# Designing a minibinder against a YciI family protein

The target is a YciI family protein from Alphaproteobacteria. Its binding site spans helices, loops and a stretch of strand, combining acidic side chains, nonpolar surface and accessible backbone.

Target sequence: MYIITLTLTGLKSKAPDFIAAHNAWITQGFDDGVFVLVGGLKPQGGGVILAGGSDITSIEERVSEDPFVAEGIAIPHIQEVAPARTDPRLSFLSCASS

Starting binder, 83 residues: SIPAYELVTEADVEAAKRAVEQLPAFQRLLRRASRVGEREAKRLFWRARVREMSQTEDPELLEILRRVFKRLLAEFLARRRRQ

All structures and binding effects described here come from computation, not measurement.

In the starting model, the binder's third helix lies along the target from Thr57 to Pro76. Its fourth helix and loops meet the region around target Gly10, Leu11 and Lys14. Each candidate is made from, and compared with, the parent sequence, meaning the best design so far.

## The rim, the central patch and the second helix

What does Tyr5Phe do in the binder's opening loop? Predicted binding is unchanged. Either ring rests against target Leu11 and Lys14, which suggests that the tyrosine hydroxyl adds little here. The parent sequence keeps Tyr5.

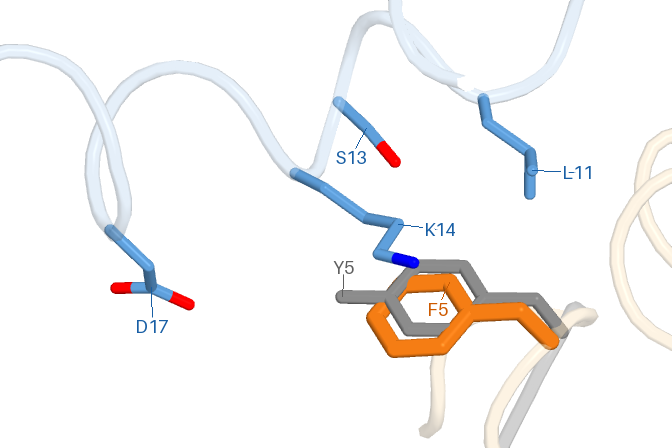
Tyr5Phe, with the old side chain in gray, the new one in orange, and target Leu11, Ser13, Lys14 and Asp17 in blue. The close-ups each come from a single predicted structure, whose polar contacts are dashed; the discussion ignores those that don't recur across predictions.

How does Trp46Phe fare in the third helix? It ranks higher and becomes the parent sequence. Tryptophan lies against target Glu60, Val63, Ser64 and Pro76, and phenylalanine trades the Val63 contact for one with target Val69. Binder Arg47 and Arg49 also settle against target Glu60 and Ala70, respectively, while binder Arg39 loses its packing against target Glu61. The smaller ring may fit this partly nonpolar patch more comfortably, letting its neighbors approach.

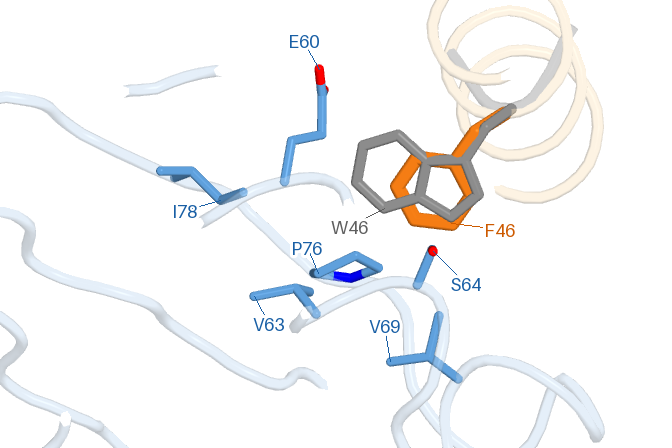
Trp46Phe among target Glu60, Val63, Ser64, Val69, Pro76 and Ile78.

Does Arg28Ala, in the second helix, make a difference? The candidate ranks about the same and is not adopted. Neither side chain has a lasting contact with the target, so the positive charge appears dispensable.

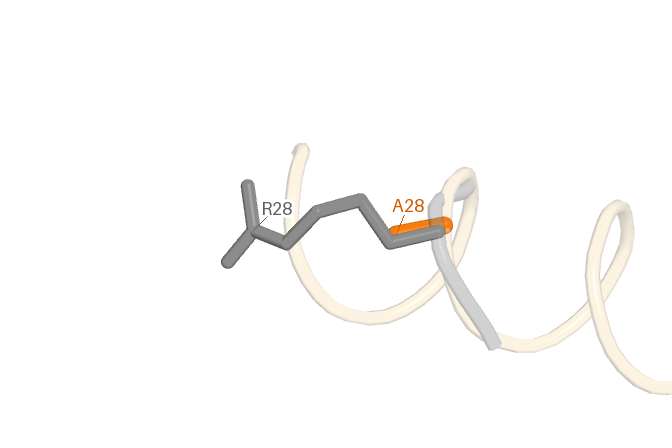
Arg28Ala, with no target residue close enough to draw.

What follows from Phe46Ser? Predicted binding is sharply reduced. The calculation cannot place the binder reliably, so there are no new contacts to interpret. A small, polar serine probably cannot cover the surface that phenylalanine occupies across target Glu60, Ser64, Val69 and Pro76.

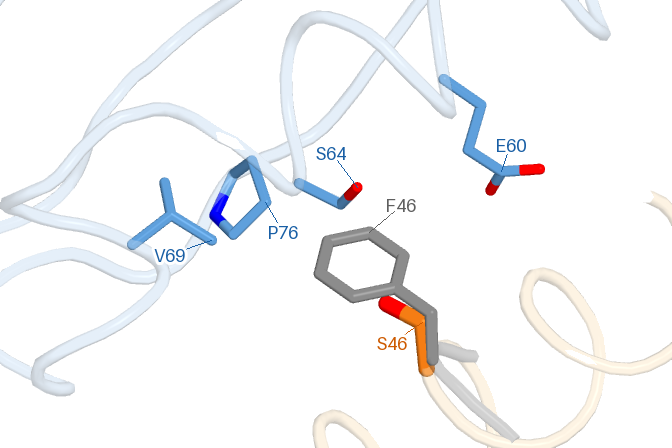
Phe46Ser laid onto the parent's pose, beside target Glu60, Ser64, Val69 and Pro76.

And what of Phe46Val? It is strongly disfavored by the calculation. Of the ring's partners, valine retains only target Ser64. Binder Arg39 loses a hydrogen bond to target Ser58 and binder Arg47 its packing against target Glu60, although binder Pro59 gains contact with target Gly10. Being nonpolar seems insufficient at position 46 without the reach and broad face of a ring.

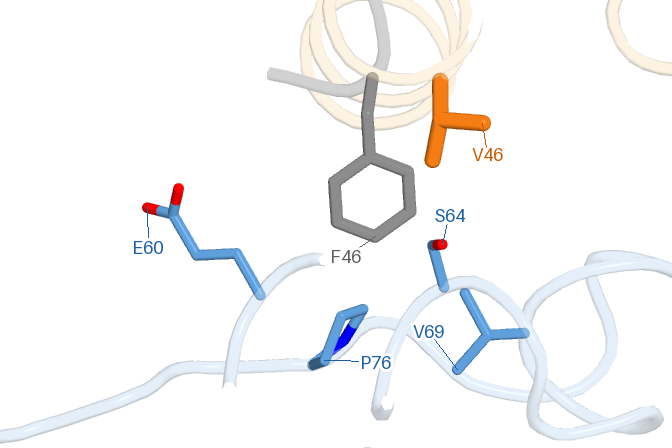
Phe46Val with target Glu60, Ser64, Val69 and Pro76.

## The backbone near target Val69 and the binder's outlying positions

How does the third helix respond to Phe46Tyr/Arg47Glu/Arg49Lys/Met53Tyr? The candidate ranks far lower, and its position on the target is uncertain. In the parent sequence, Arg47 forms a salt bridge with target Glu60, Arg49 hydrogen-bonds to the backbone of target Val69 and Ala70, and Met53 touches target Gly72. A glutamate facing target Glu60 could be repelled, and the added hydroxyl at binder position 46 could be hard to accommodate, but no single mutation can be blamed.

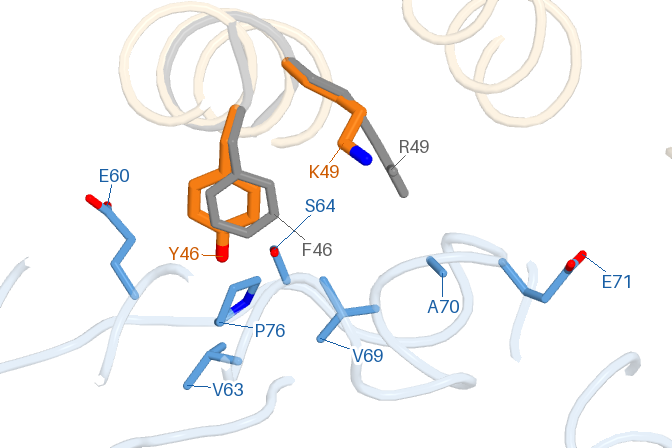
Phe46Tyr and Arg49Lys laid onto the parent's pose, with target Glu60, Val63, Ser64, Val69, Ala70, Glu71 and Pro76.

What is the effect of Ala16Gln/Arg28Ala/Arg49Tyr/Ile64Arg? Predicted binding is improved, and all four mutations pass into the parent sequence. Only position 49 consistently touches the target. Arginine there hydrogen-bonds to the backbone of target Val69 and Ala70 and leans on Ala70, whereas tyrosine bonds to the backbone of target Val69 and Gly72. Binder Met53 also gains contact with target Ile75.

A rigid ring may present its hydrogen-bonding group to this backbone at less cost than a flexible arginine. That makes Tyr49 a plausible contributor, but the other mutations could act through the binder's own fold, so the gain belongs to the set.

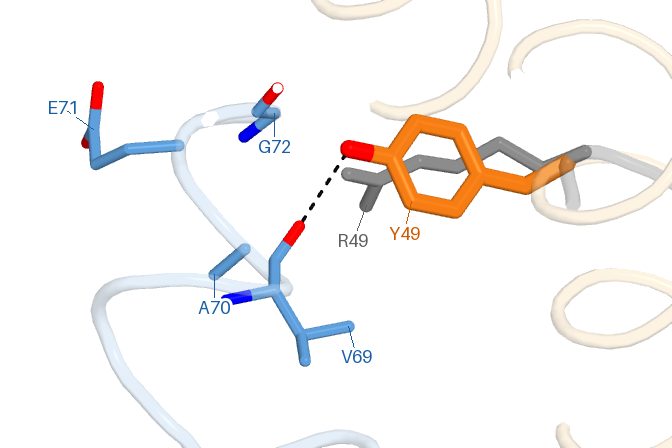
Arg49Tyr beside target Val69, Ala70, Glu71 and Gly72.

Does adding a negative charge through Ser34Glu matter? Predicted binding stays about level, and Ser34 remains. This second-helix position makes no sustained contact with the target as either serine or glutamate.

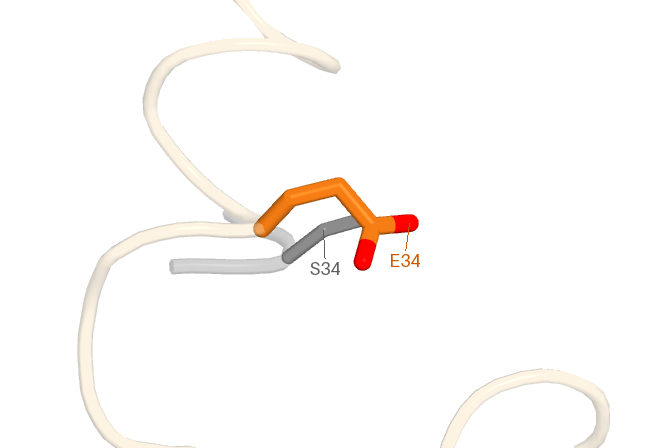
Ser34Glu, with no target residue within drawing distance.

## The flanks and the center of the interface

What happens with Tyr5Trp/Glu57Leu/Leu62Pro/Arg66Glu, in the binder's loops and fourth helix? Predicted binding is much weaker, and no dependable arrangement of the complex emerges. In the parent sequence, Tyr5 meets target Leu11 and Lys14, Glu57 hydrogen-bonds to the backbone of target Gly10, Leu62 covers target Gly10 and Leu11, and Arg66 pairs with target Glu71.

Proline may distort the fourth helix. Reversing the charge at binder position 66 could relieve repulsion from nearby target Lys14, but it also sets an acid against target Glu71. These effects cannot be separated here.

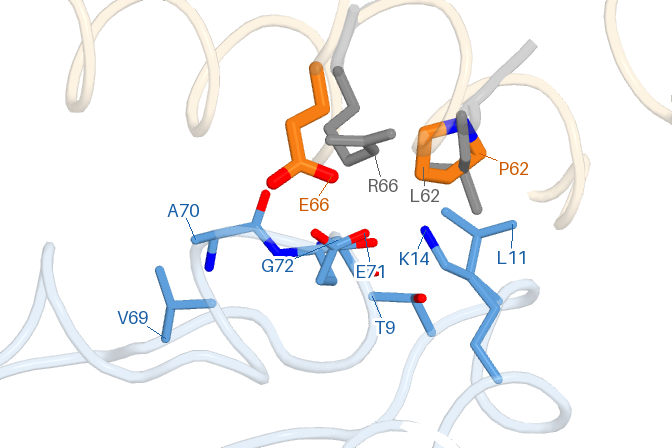
Arg66Glu and Leu62Pro laid onto the parent's pose, near target residues including Thr9, Leu11, Lys14 and Glu71.

How does a charge reversal in the first helix, Glu21Arg, compare? It ranks alongside the parent sequence and is not carried forward. Neither residue engages the target steadily, which is consistent with the neutral result.

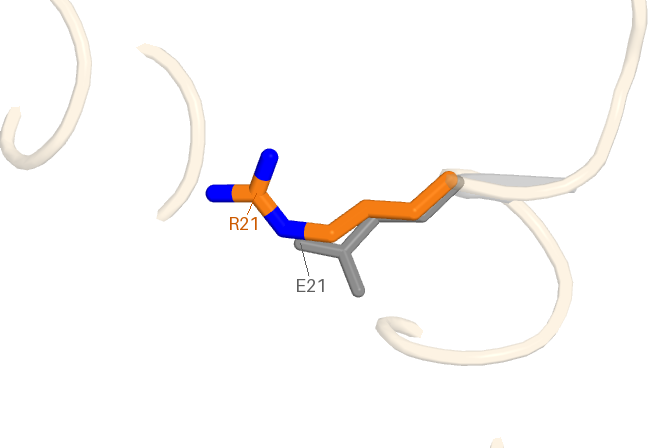
Glu21Arg, with no target residue near enough to show.

Where does Arg39Ile/Phe46Tyr/Arg47Tyr/Leu62Glu rank? Far lower, with no trustworthy placement of the binder. The mutations remove the arginines that form salt bridges with target Glu61 and Glu60, add a hydroxyl to the central ring, and put a charge where leucine lies against target Gly10 and Leu11. Any of these could contribute. Because Phe46Tyr again comes with other mutations, its own effect is unknown.

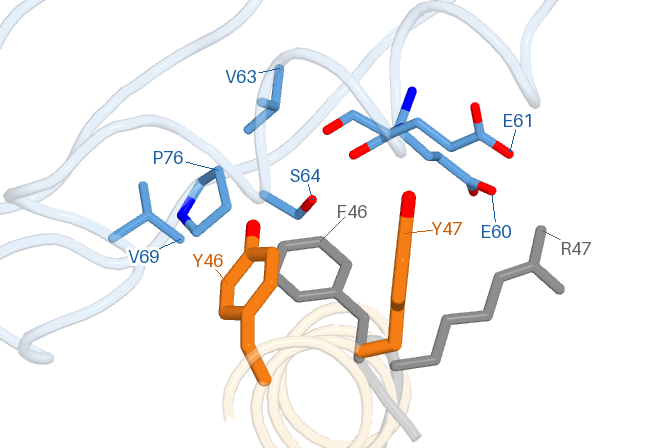
Phe46Tyr and Arg47Tyr with target Glu60, Glu61, Val63, Ser64, Val69 and Pro76.

What does the calculation make of Arg39Asn/Val50Ala/Ser54Met/Glu57Thr? The combination is expected to hurt binding badly, and the modelled complex is too uncertain to read. Asparagine lacks the charge with which binder Arg39 pairs with target Glu61, and alanine offers target Pro76 less surface than valine does. Threonine may fall short of the backbone of target Gly10, while methionine adds bulk where serine only grazes target Ile75. The loss may reflect one of these changes or several.

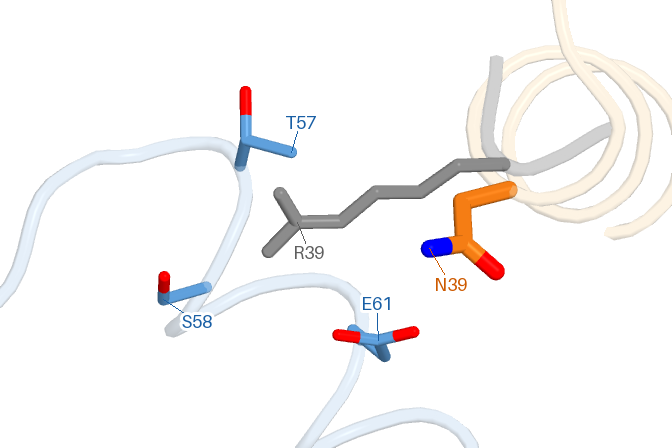
Arg39Asn laid onto the parent's pose, beside target Thr57, Ser58 and Glu61.

What comes of Phe46Arg, which brings a positive charge near target Glu60? Predicted binding drops steeply. In the current parent sequence, phenylalanine contacts target Glu60, Val63, Ser64, Val69 and Pro76, but arginine merely brushes Glu60 and Ser64. Binder Arg39 and Tyr49 lose their hydrogen bonds to target Ser58 and Val69, respectively, and binder Arg43 loses its packing against target Thr57. Together with the serine and valine results, this suggests that the patch needs an aromatic face, for which length and charge are no substitute.

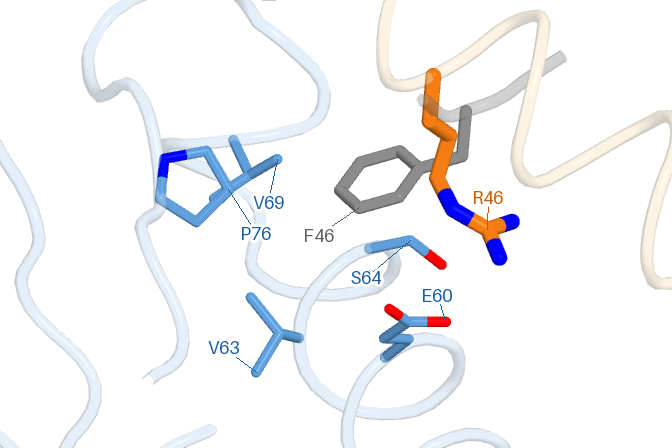
Phe46Arg among target Glu60, Val63, Ser64, Val69 and Pro76.

How does Arg39Lys/Arg43Glu/Val50Ala/Glu57Ile perform? It is heavily disfavored by the calculation, which finds no convincing way to seat the binder. In the parent sequence, Arg43 hydrogen-bonds to target Thr57 and forms a salt bridge with target Glu60, so glutamate there could turn attraction into repulsion. Lysine preserves the charge at position 39, but alanine may loosen contact with target Pro76, and the isoleucine side chain cannot hydrogen-bond to target Gly10. The charge reversal is therefore only one possible cause.

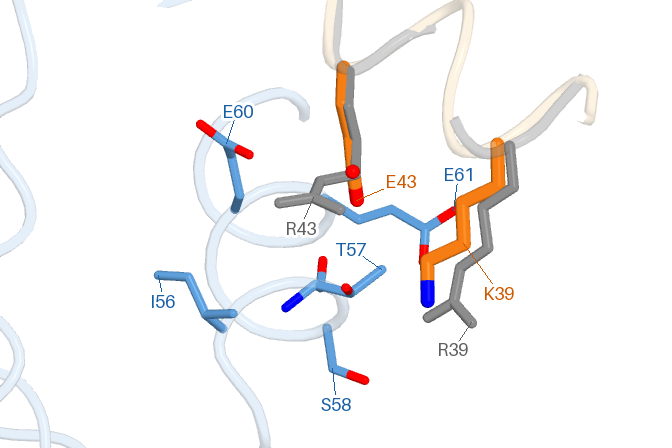
Arg43Glu and Arg39Lys laid onto the parent's pose, with target Ile56, Thr57, Ser58, Glu60 and Glu61.

What if Gln16Ala/Ala28Arg/Phe46Trp/Tyr49Arg restores four starting residues? Predicted binding is weaker, so the parent sequence stands. Tryptophan lacks the contact with target Val69, arginine bonds to the backbone of target Ala70 in place of Gly72, and binder Met53 loses touch with target Ile75. Binder positions 16 and 28 remain outside the interface. The result agrees with the earlier gains and shows that Ile64Arg, the only mutation left, does not match the parent sequence by itself.

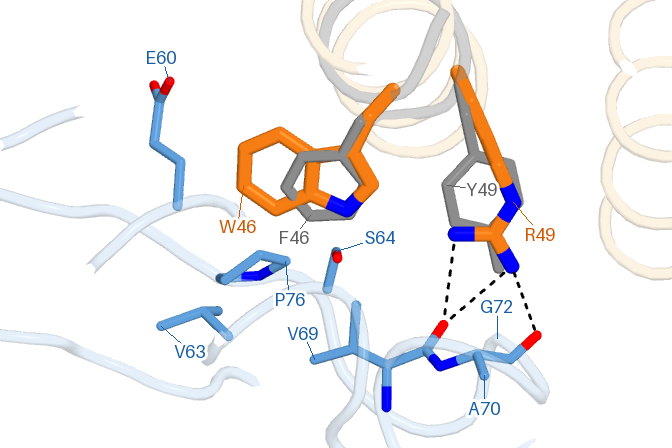
Phe46Trp and Tyr49Arg with target Glu60, Val63, Ser64, Val69, Ala70, Gly72 and Pro76.

## The binder's amino terminus

Does Ser1Asn alter the picture? Predicted binding is essentially unchanged, and Ser1 stays. Both are small polar residues, and neither keeps contact with the target from this end of the chain.

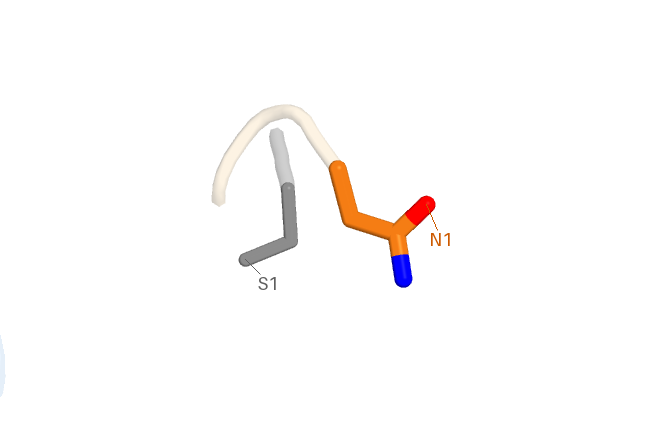
Ser1Asn, with no target residue close enough to appear.

## What this target wants from a binder

The best design carries Ala16Gln/Arg28Ala/Trp46Phe/Arg49Tyr/Ile64Arg. It ranks far higher than the starting binder, and its interface is predicted with confidence.

Final sequence: SIPAYELVTEADVEAQKRAVEQLPAFQALLRRASRVGEREAKRLFFRAYVREMSQTEDPELLERLRRVFKRLLAEFLARRRRQ

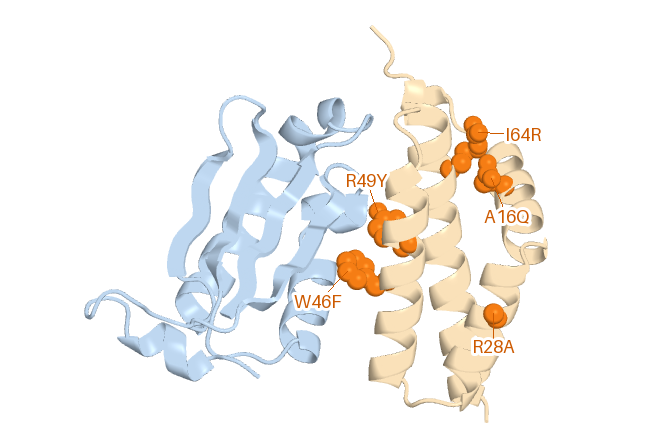
The whole final complex, with the target in pale blue, the binder in pale orange, and side chains that differ from the start as orange spheres.

The predictions most clearly favor phenylalanine at binder position 46, covering target Glu60, Val63, Ser64, Val69 and Pro76. Tryptophan is workable but ranks lower, while serine, valine and arginine are strongly disfavored. Beside this ring, the favored design uses Tyr49 to hydrogen-bond to the backbone of target Val69 and Gly72, and nonpolar Val50 and Met53 to cover target Pro76 and Ile75.

On one flank, the models favor keeping positive Arg39, Arg43 and Arg47 opposite target Glu60 and Glu61. On the other, binder Leu62 and an aromatic ring at position 5 meet target Leu11, binder Glu57 bonds to the backbone of target Gly10, and binder Glu63 and Arg66 pair with target Lys14 and Glu71, respectively. Support for these surrounding positions comes mostly from modelled contacts and combined mutations, so it is less certain than for position 46.

The predictions argue against removing the central ring, and against combinations that set acids opposite the target's glutamates or replace binder Leu62 with proline or glutamate. The single mutations tried away from the interface, at binder positions 1, 21, 28 and 34, are expected neither to help nor to hurt.